Fitting an antibody to a charged and greasy site on a DUF3990 protein

How do you grip a surface that is part oil and part salt? This site, on a DUF3990 domain-containing protein from Lachnospiraceae, combines a helix rich in lysine and arginine with a hydrophobic patch interrupted by glutamate. An antibody Fv has to cover the greasy side chains while accommodating the charges beside them.

Target sequence: MSKFKIKNTIYHGTIADIDNIDLTAGRGYKDFGKGFYLAYDKAQSIGIINKNYKIALKRKYSNITKNLYAFDTSQNELEKCKVKVFNSADIEWLDFILMCRKSSDTPHDFDVVIGPTADDDTSLCLNMYSEGVYGSVGSEEAKQTLLRNLEVENLGTQVFIGTKKGLSILCNKRRVDI

Starting Fv: VH: QVQLQESGPGLVKPSETLSLTCTVSGGGASVGGKAWGWIRQPPGKGLEWIGSIDEDLRTYYNPSLKSRVTISVDTSKNQFSLKMNSMTAADTAVYYCARLLEDERGDSVEAVNWIFRYWGQGTLVTVSS VL: QSALTQPPSVSGAPGQRVAISCTGSSANKKPLNPVHWYQQLPRTAPKLLIYGNKFRPSGVPDRFSGSQSGTSASLVITGLQPEDEADYFCQSLDSNLKANVFGTGTKVTVL

Co-folded model of the target and the binder:
Amino acid sequence: MSKFKIKNTIYHGTIADIDNIDLTAGRGYKDFGKGFYLAYDKAQSIGIINKNYKIALKRKYSNITKNLYAFDTSQNELEKCKVKVFNSADIEWLDFILMCRKSSDTPHDFDVVIGPTADDDTSLCLNMYSEGVYGSVGSEEAKQTLLRNLEVENLGTQVFIGTKKGLSILCNKRRVDI
Amino acid sequence: QVQLQESGPGLVKPSETLSLTCTVSGGGASVGGKAWGWIRQPPGKGLEWIGSIDEDLRTYYNPSLKSRVTISVDTSKNQFSLKMNSMTAADTAVYYCARLLEDERGDSVEAVNWIFRYWGQGTLVTVSS
Amino acid sequence: QSALTQPPSVSGAPGQRVAISCTGSSANKKPLNPVHWYQQLPRTAPKLLIYGNKFRPSGVPDRFSGSQSGTSASLVITGLQPEDEADYFCQSLDSNLKANVFGTGTKVTVL
Repeated sequence: MSKFKIKNTIYHGTIADIDNIDLTAGRGYKDFGKGFYLAYDKAQSIGIINKNYKIALKRKYSNITKNLYAFDTSQNELEKCKVKVFNSADIEWLDFILMCRKSSDTPHDFDVVIGPTADDDTSLCLNMYSEGVYGSVGSEEAKQTLLRNLEVENLGTQVFIGTKKGLSILCNKRRVDI
Repeated sequence: QVQLQESGPGLVKPSETLSLTCTVSGGGASVGGKAWGWIRQPPGKGLEWIGSIDEDLRTYYNPSLKSRVTISVDTSKNQFSLKMNSMTAADTAVYYCARLLEDERGDSVEAVNWIFRYWGQGTLVTVSS
Repeated sequence: QSALTQPPSVSGAPGQRVAISCTGSSANKKPLNPVHWYQQLPRTAPKLLIYGNKFRPSGVPDRFSGSQSGTSASLVITGLQPEDEADYFCQSLDSNLKANVFGTGTKVTVL
């Protein structure tokens, strides 16, 4: 944590209208665990909205809307949290996201995790890995192939918040134009 | 590695119903919670997707065939099946079962961009009187 | 009519480069969905060769590569080997037909 500086404003894109953040409302089997996800890049949040909107239409859910929220961050509150930061998408990062994607909950005790995440275009690679397409699951060859195919320089940075203490880093919630 | 084996009759009379079964084995393989499909290839010709069943048991059929096709899963036998009614000589083909994966970047709400990851050896079905 | 058109055949000497095109039938209005490629050796089942336009499964040599742009996709084989003599099929989702379609197929002959 010591020299890490979080971006001042981060975004959450959703097809729901949120009043209060409910950490239990998210689904498991995600890159950093079950919790609340925000993106550094506004465009990445818009992409997440569009993906989830398409899925909801396919599943014939009603009363869905496209909502983009901006939040300011508190560096002081972040320094009070247990934080994991991945500066790059390397093997350590890969092992972490693979562990989290196997779990229906959060298999770690970090309040906040910050780092690259797989997006819509790269989740196929993760699925192909788990299906053994790159070789034996868990082998170094399969992991190196997966890491190469993720094209890690193109991954956006997200902030995962897994605890109420971690939510204290967010302030000045506002809806913004898509 | 997962293995797929088609079984069923090699000869079917016109107007009859074809029933094929694909047995999934090897590598701790389970048919449940996964996507499966059927493809056919007339002798000396190209490949035609027949239909698929996804991990939620939703079925997807080639519109040119869908009135005649039923795909189902039997988890107790670790098998999935194809039933095709009203067979004609034009249906003579090698029939393949396959393990499918989805490419989520497909631009349709109603249809899935399938990847045919693992194929069975194929079984020839001849429609003749 | 097929929704994905491939040349009927291509040939090359060992060591050479061959390319196989896969072209959508709709006139240049919609980009292709992600394209997958299959190799079918004589009297065998097809085998997945390339998926998602460009990715190789384990066991597929790096001399096979794929790309997609607009209404067309391409499979390139460099360093052509005798064992590459086979039929090659592209495949994708046709959103208008709401069907997965295979290309017309290309026979690769190694001279």

All structures and binding outcomes here are computed, not measured. Numbering runs sequentially along each chain. Antibody residues carry VH or VL, and all others belong to the target. Each mutant is built on and compared with the reference, the best design up to that point.

1. The first mutant pairs VH R99->N with VL F55->L. VH R99, in CDR-H3, forms a salt bridge with E131, while VL F55, in CDR-L2, rests against C125 and N149. Against the reference, the pair is predicted to make a poorer binder, and it is dropped. No reliable docked structure emerges, so either the lost charge or the lost ring could be responsible.

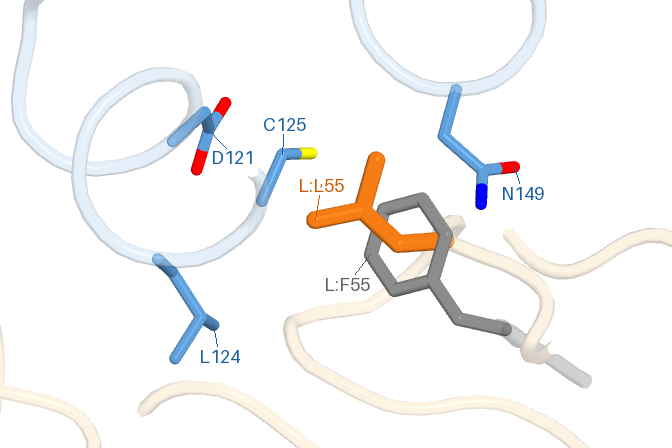
VL F55->L near target D121, L124, C125 and N149, with the old side chain gray, the new one orange and target residues blue. The close-ups each come from a single predicted structure, whose polar contacts are dashed; the text counts only contacts that most of the models share.

2. VH R117->I changes a CDR-H3 arginine that leans on V133. It is likely a large improvement, and becomes the reference. Isoleucine contacts M128 and E131 as well as V133, and VH L101 gains N127, though VL F55 loses C125. A compact, branched hydrocarbon probably suits the methionine and valine better than a long, charged side chain.

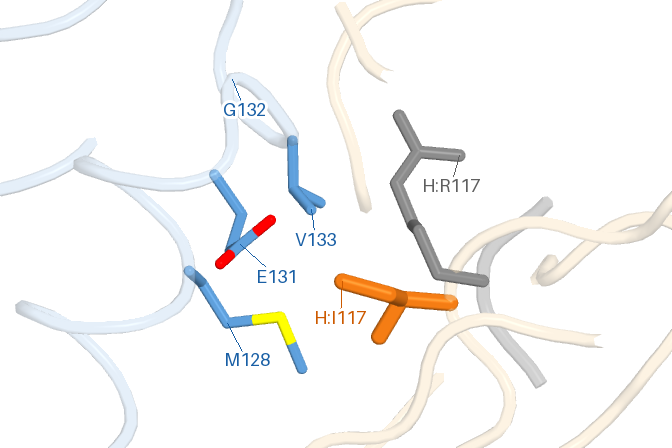
VH R117->I with target M128, E131, G132 and V133.

3. VH S108->G removes a CDR-H3 side chain that only grazes K54 and K58. The modelled interaction keeps about the strength of the reference, which stays. Glycine still brushes K54, and the serine apparently contributes little.

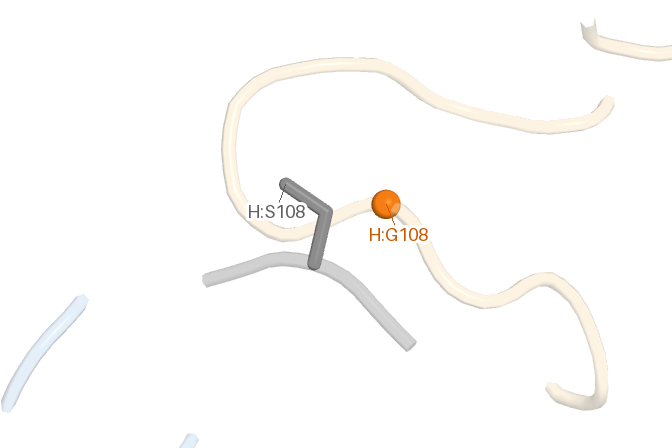
A close view of VH S108->G.

4. Next come VH R58->N in CDR-H2 and VL S58->V in CDR-L2. The arginine hydrogen-bonds to the backbone of K58; the serine touches Y134 and makes a backbone-to-backbone hydrogen bond with V133. Predicted affinity hardly moves, so neither is kept. Asparagine finds no steady partner, while valine preserves the backbone bond and contacts V133, Y134 and G135. The effects may be small or may cancel.

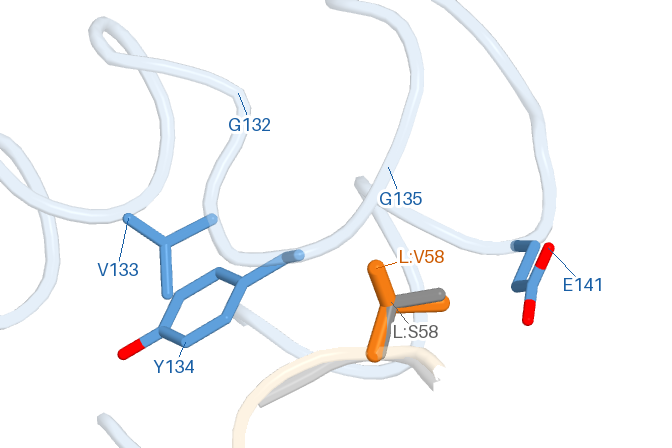
VL S58->V beside target G132 through G135 and E141.

5. VH R58->N returns, again replacing the arginine bonded to K58, now with VH D107->T, at a CDR-H3 aspartate that skims K54. According to the structural model, the pair increases binding, and both carry forward. Asparagine lightly touches K58 and K60, and threonine takes over a backbone hydrogen bond to K54 from VH G106. Removing positive charge near lysines may help, but neither mutation is tested alone.

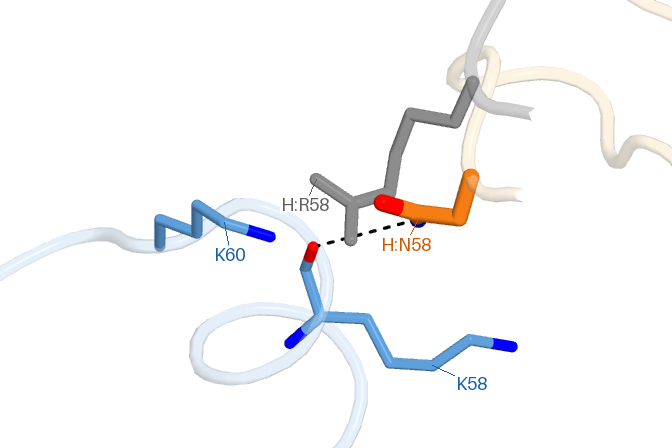
VH R58->N near target K58 and K60.

6. VH V112->D alters a CDR-H3 residue with no steady contact, and VH I117->W replaces the isoleucine against M128, E131 and V133. This mutant is expected to bind far more weakly than the reference and is discarded. Aspartate gains a salt bridge to K58, but tryptophan trades M128 for G132. The pose shifts, pulling VH L101 off L124 and N127 and breaking the VH D56 salt bridge to R59. The indole may be too bulky, though the aspartate could also drive the movement.

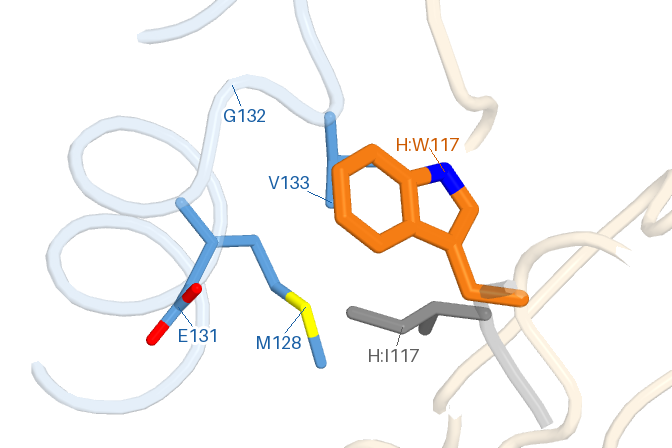
VH I117->W with target M128, E131, G132 and V133.

7. VH R99->W swaps out the arginine paired with E131. It is predicted to leave a much poorer binder, so arginine stays. Tryptophan lies against E131 and V133, and VH K34 picks up a salt bridge to E131, but VH I117 and VH Y118 both lose contacts with that glutamate. The arginine seems to satisfy the charge while letting its neighbors settle, consistent with mutant 1.

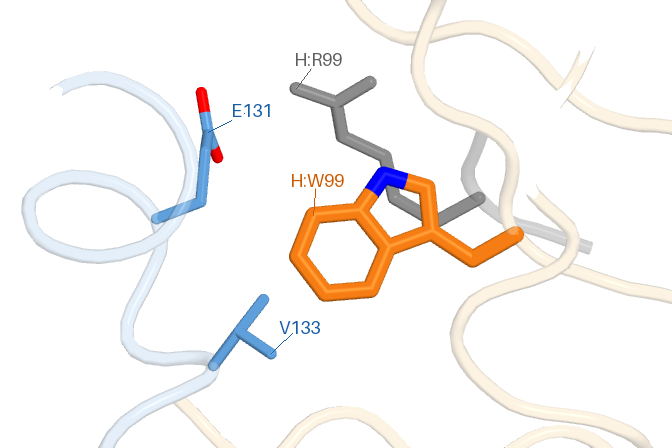
VH R99->W beside target E131 and V133.

8. VH N58->D changes the asparagine grazing K58 and K60, and VH R105->H changes a CDR-H3 residue without a stable partner. The combination is likely a wash and is not adopted. Aspartate rests on K58 without forming a salt bridge, and histidine remains unengaged, which may explain the indifference.

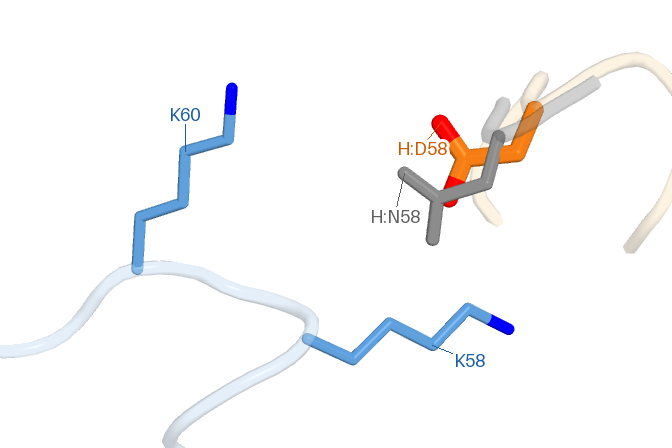
VH N58->D near target K58 and K60.

9. VH I117->T and VH Y118->E alter CDR-H3 neighbors. The isoleucine covers M128, E131 and V133; the tyrosine lies against E131 and hydrogen-bonds to the backbone of E131 and V133. The computed interaction loses a great deal of strength, and the reference stands. Threonine retains M128 and V133, glutamate scarcely reaches V133, and VL P57 and VL S58 lose their hold on that valine. Less hydrophobic surface and a new negative charge near E131 are both plausible causes.

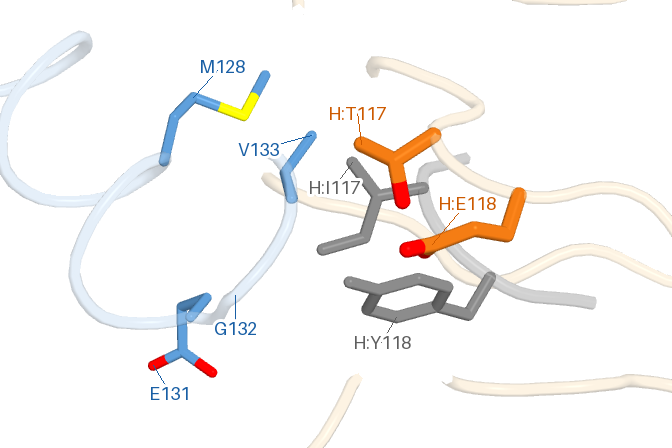
VH I117->T and VH Y118->E with target M128, E131, G132 and V133.

10. VH A35->P changes a CDR-H1 residue with no steady contact, while VH N58->R replaces the asparagine at the edge of K58 and K60. Predicted affinity stays about level, and both are left behind. Proline is also unengaged, and arginine sits near the like charge of K60. That tolerance cautions against crediting mutant 5 to charge removal alone.

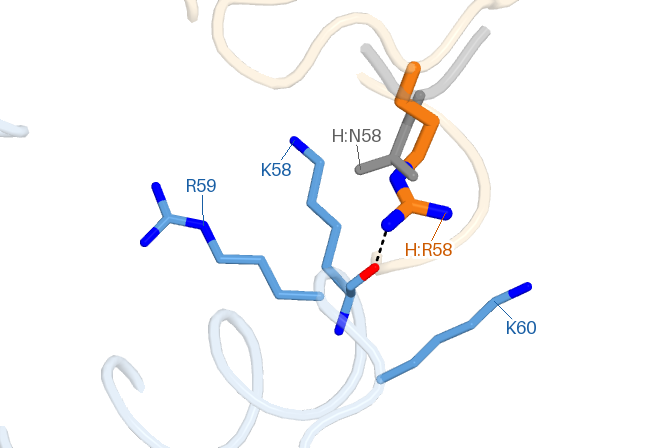
VH N58->R near target K58, R59 and K60.

11. VH L101->F enlarges a CDR-H3 leucine nestled among L124, N127, M128 and E131. In the model, binding decreases, so leucine remains. Phenylalanine touches the same residues, so the contacts do not explain the loss. Perhaps a flat ring fits this helix surface less well.

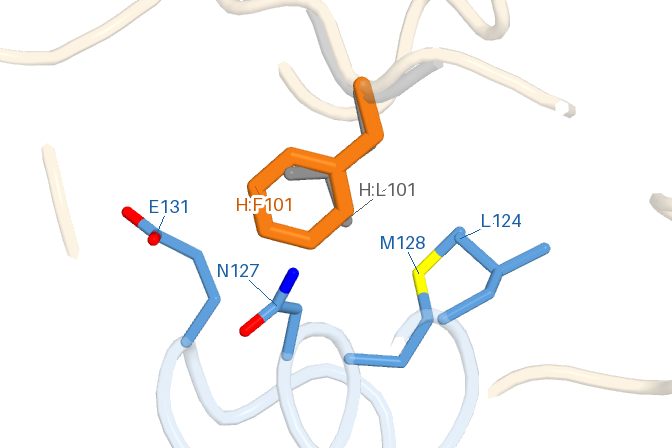
VH L101->F among target L124, N127, M128 and E131.

12. VH Y118->H and VL Y51->L replace two tyrosines. The first engages E131 and V133; the second, a framework residue, covers L124, M128 and Y134 and hydrogen-bonds to Y134. The mutant is expected to bind more weakly and is set aside. Histidine keeps only the bond to the E131 backbone, and leucine only the M128 contact. Both smaller side chains reach less of the target, so either could account for the decline.

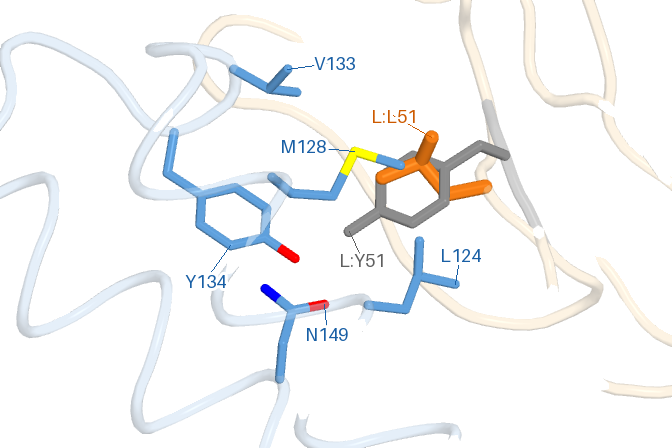
VL Y51->L with target L124, M128, V133, Y134 and N149.

13. VH D103->W replaces a CDR-H3 aspartate touching L124. The binder is predicted to be essentially unchanged, and aspartate stays. Tryptophan also touches L124, and VH R105 gains T122. The large ring finds no additional partner, suggesting that extra bulk here has little to cover.

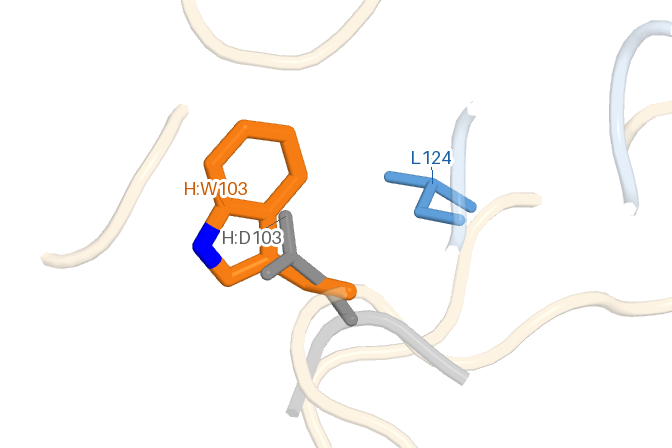
VH D103->W beside target L124.

14. VH Y118->Q changes just the tyrosine engaging E131 and V133. It is likely a setback and is not kept. Glutamine makes no lasting contact, and new bonds from VH K34 and VH R99 to E131 apparently fail to compensate. With mutants 9 and 12, this suggests that tyrosine's size and rigidity help it hold this stretch of backbone.

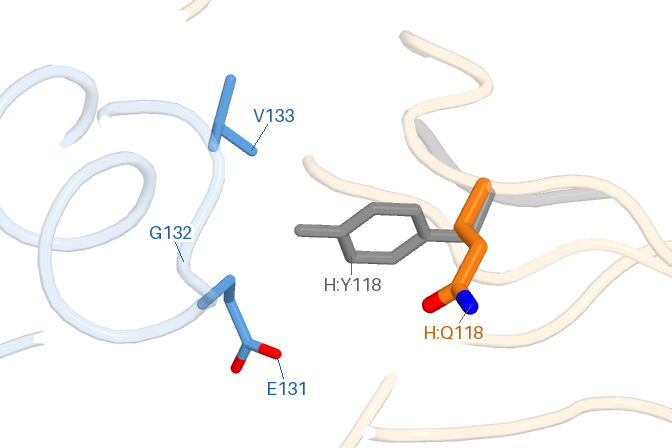
VH Y118->Q with target E131, G132 and V133.

15. VH I117->Y replaces the isoleucine on M128, E131 and V133, and VL S58->L replaces the serine bonded to V133 and touching Y134. The modelled interaction weakens sharply, so the reference holds. Both retain the old contacts, with tyrosine adding a hydrogen bond to E131 and leucine reaching E141. However, VH Y118 loses its packing against E131 and its bond to V133. The new ring may crowd its neighbor, though the leucine cannot be ruled out.

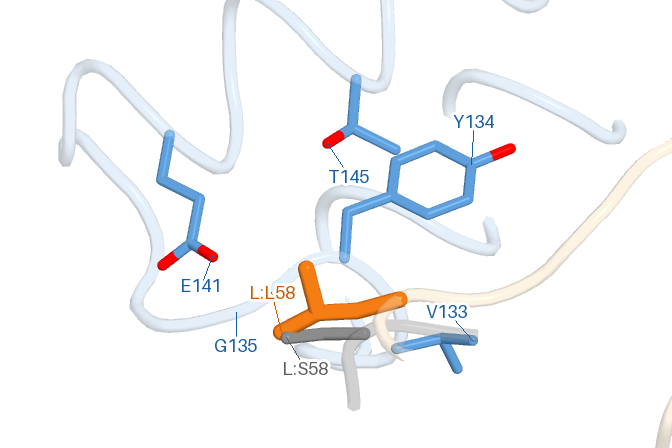
VL S58->L near target V133, Y134, G135, E141 and T145.

16. VH D56->Y replaces a CDR-H2 aspartate that rests on R59 and forms a salt bridge with it. Predicted affinity moves upward, and this becomes the reference. Tyrosine lies against both K58 and R59, while VH N58 gains a hydrogen bond to K60. Covering their long side chains with a ring probably outweighs a salt bridge that must compete with water.

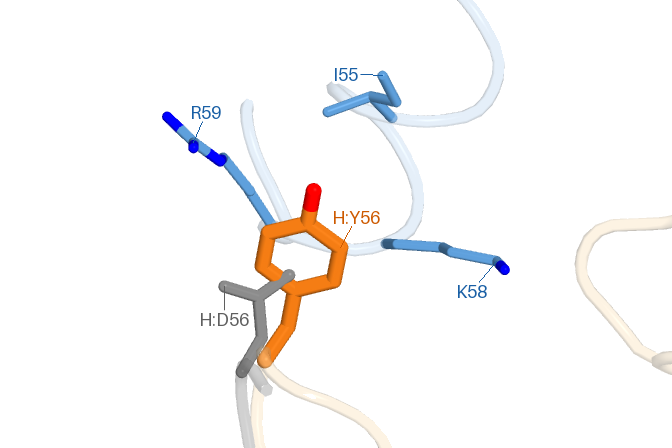
VH D56->Y with target I55, K58 and R59.

Mutant 16 is the best design overall, carrying VH D56->Y, VH R58->N, VH D107->T and VH R117->I. It is predicted to bind far better than the starting Fv, with a confidently modelled interface.

Final Fv: VH: QVQLQESGPGLVKPSETLSLTCTVSGGGASVGGKAWGWIRQPPGKGLEWIGSIDEYLNTYYNPSLKSRVTISVDTSKNQFSLKMNSMTAADTAVYYCARLLEDERGTSVEAVNWIFIYWGQGTLVTVSS VL: QSALTQPPSVSGAPGQRVAISCTGSSANKKPLNPVHWYQQLPRTAPKLLIYGNKFRPSGVPDRFSGSQSGTSASLVITGLQPEDEADYFCQSLDSNLKANVFGTGTKVTVL

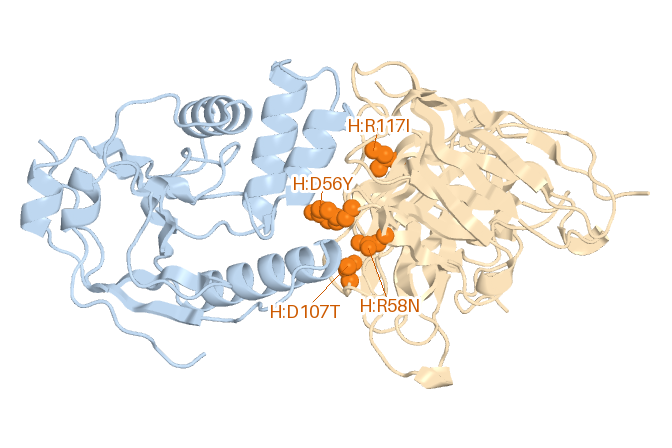
The final complex, with the target pale blue, the Fv pale orange and side chains that differ from the start as orange spheres.

So what does this target want? The predictions favor a closely fitted core over L124, M128 and V133, with medium-sized aliphatic side chains at VH L101 and VH I117, supported by VH I115. They favor VH R99 to pair with E131 and VH Y118 to hold the adjoining backbone. The light chain contributes VL Y51 against the hydrophobic patch and a backbone bond from VL S58 to V133.

On the basic helix, the models prefer an aromatic ring at VH Y56 across K58 and R59, while VH E102 and VH E104 supply salt bridges to K58 and K51. VH positions 58, 103 and 108 look more forgiving. The predictions argue against bulky rings at VH 99 and 101, probably also at VH 117, and against smaller polar replacements for VH Y118. A new hydrogen bond or salt bridge appears to be worth little if it comes with a disturbed core.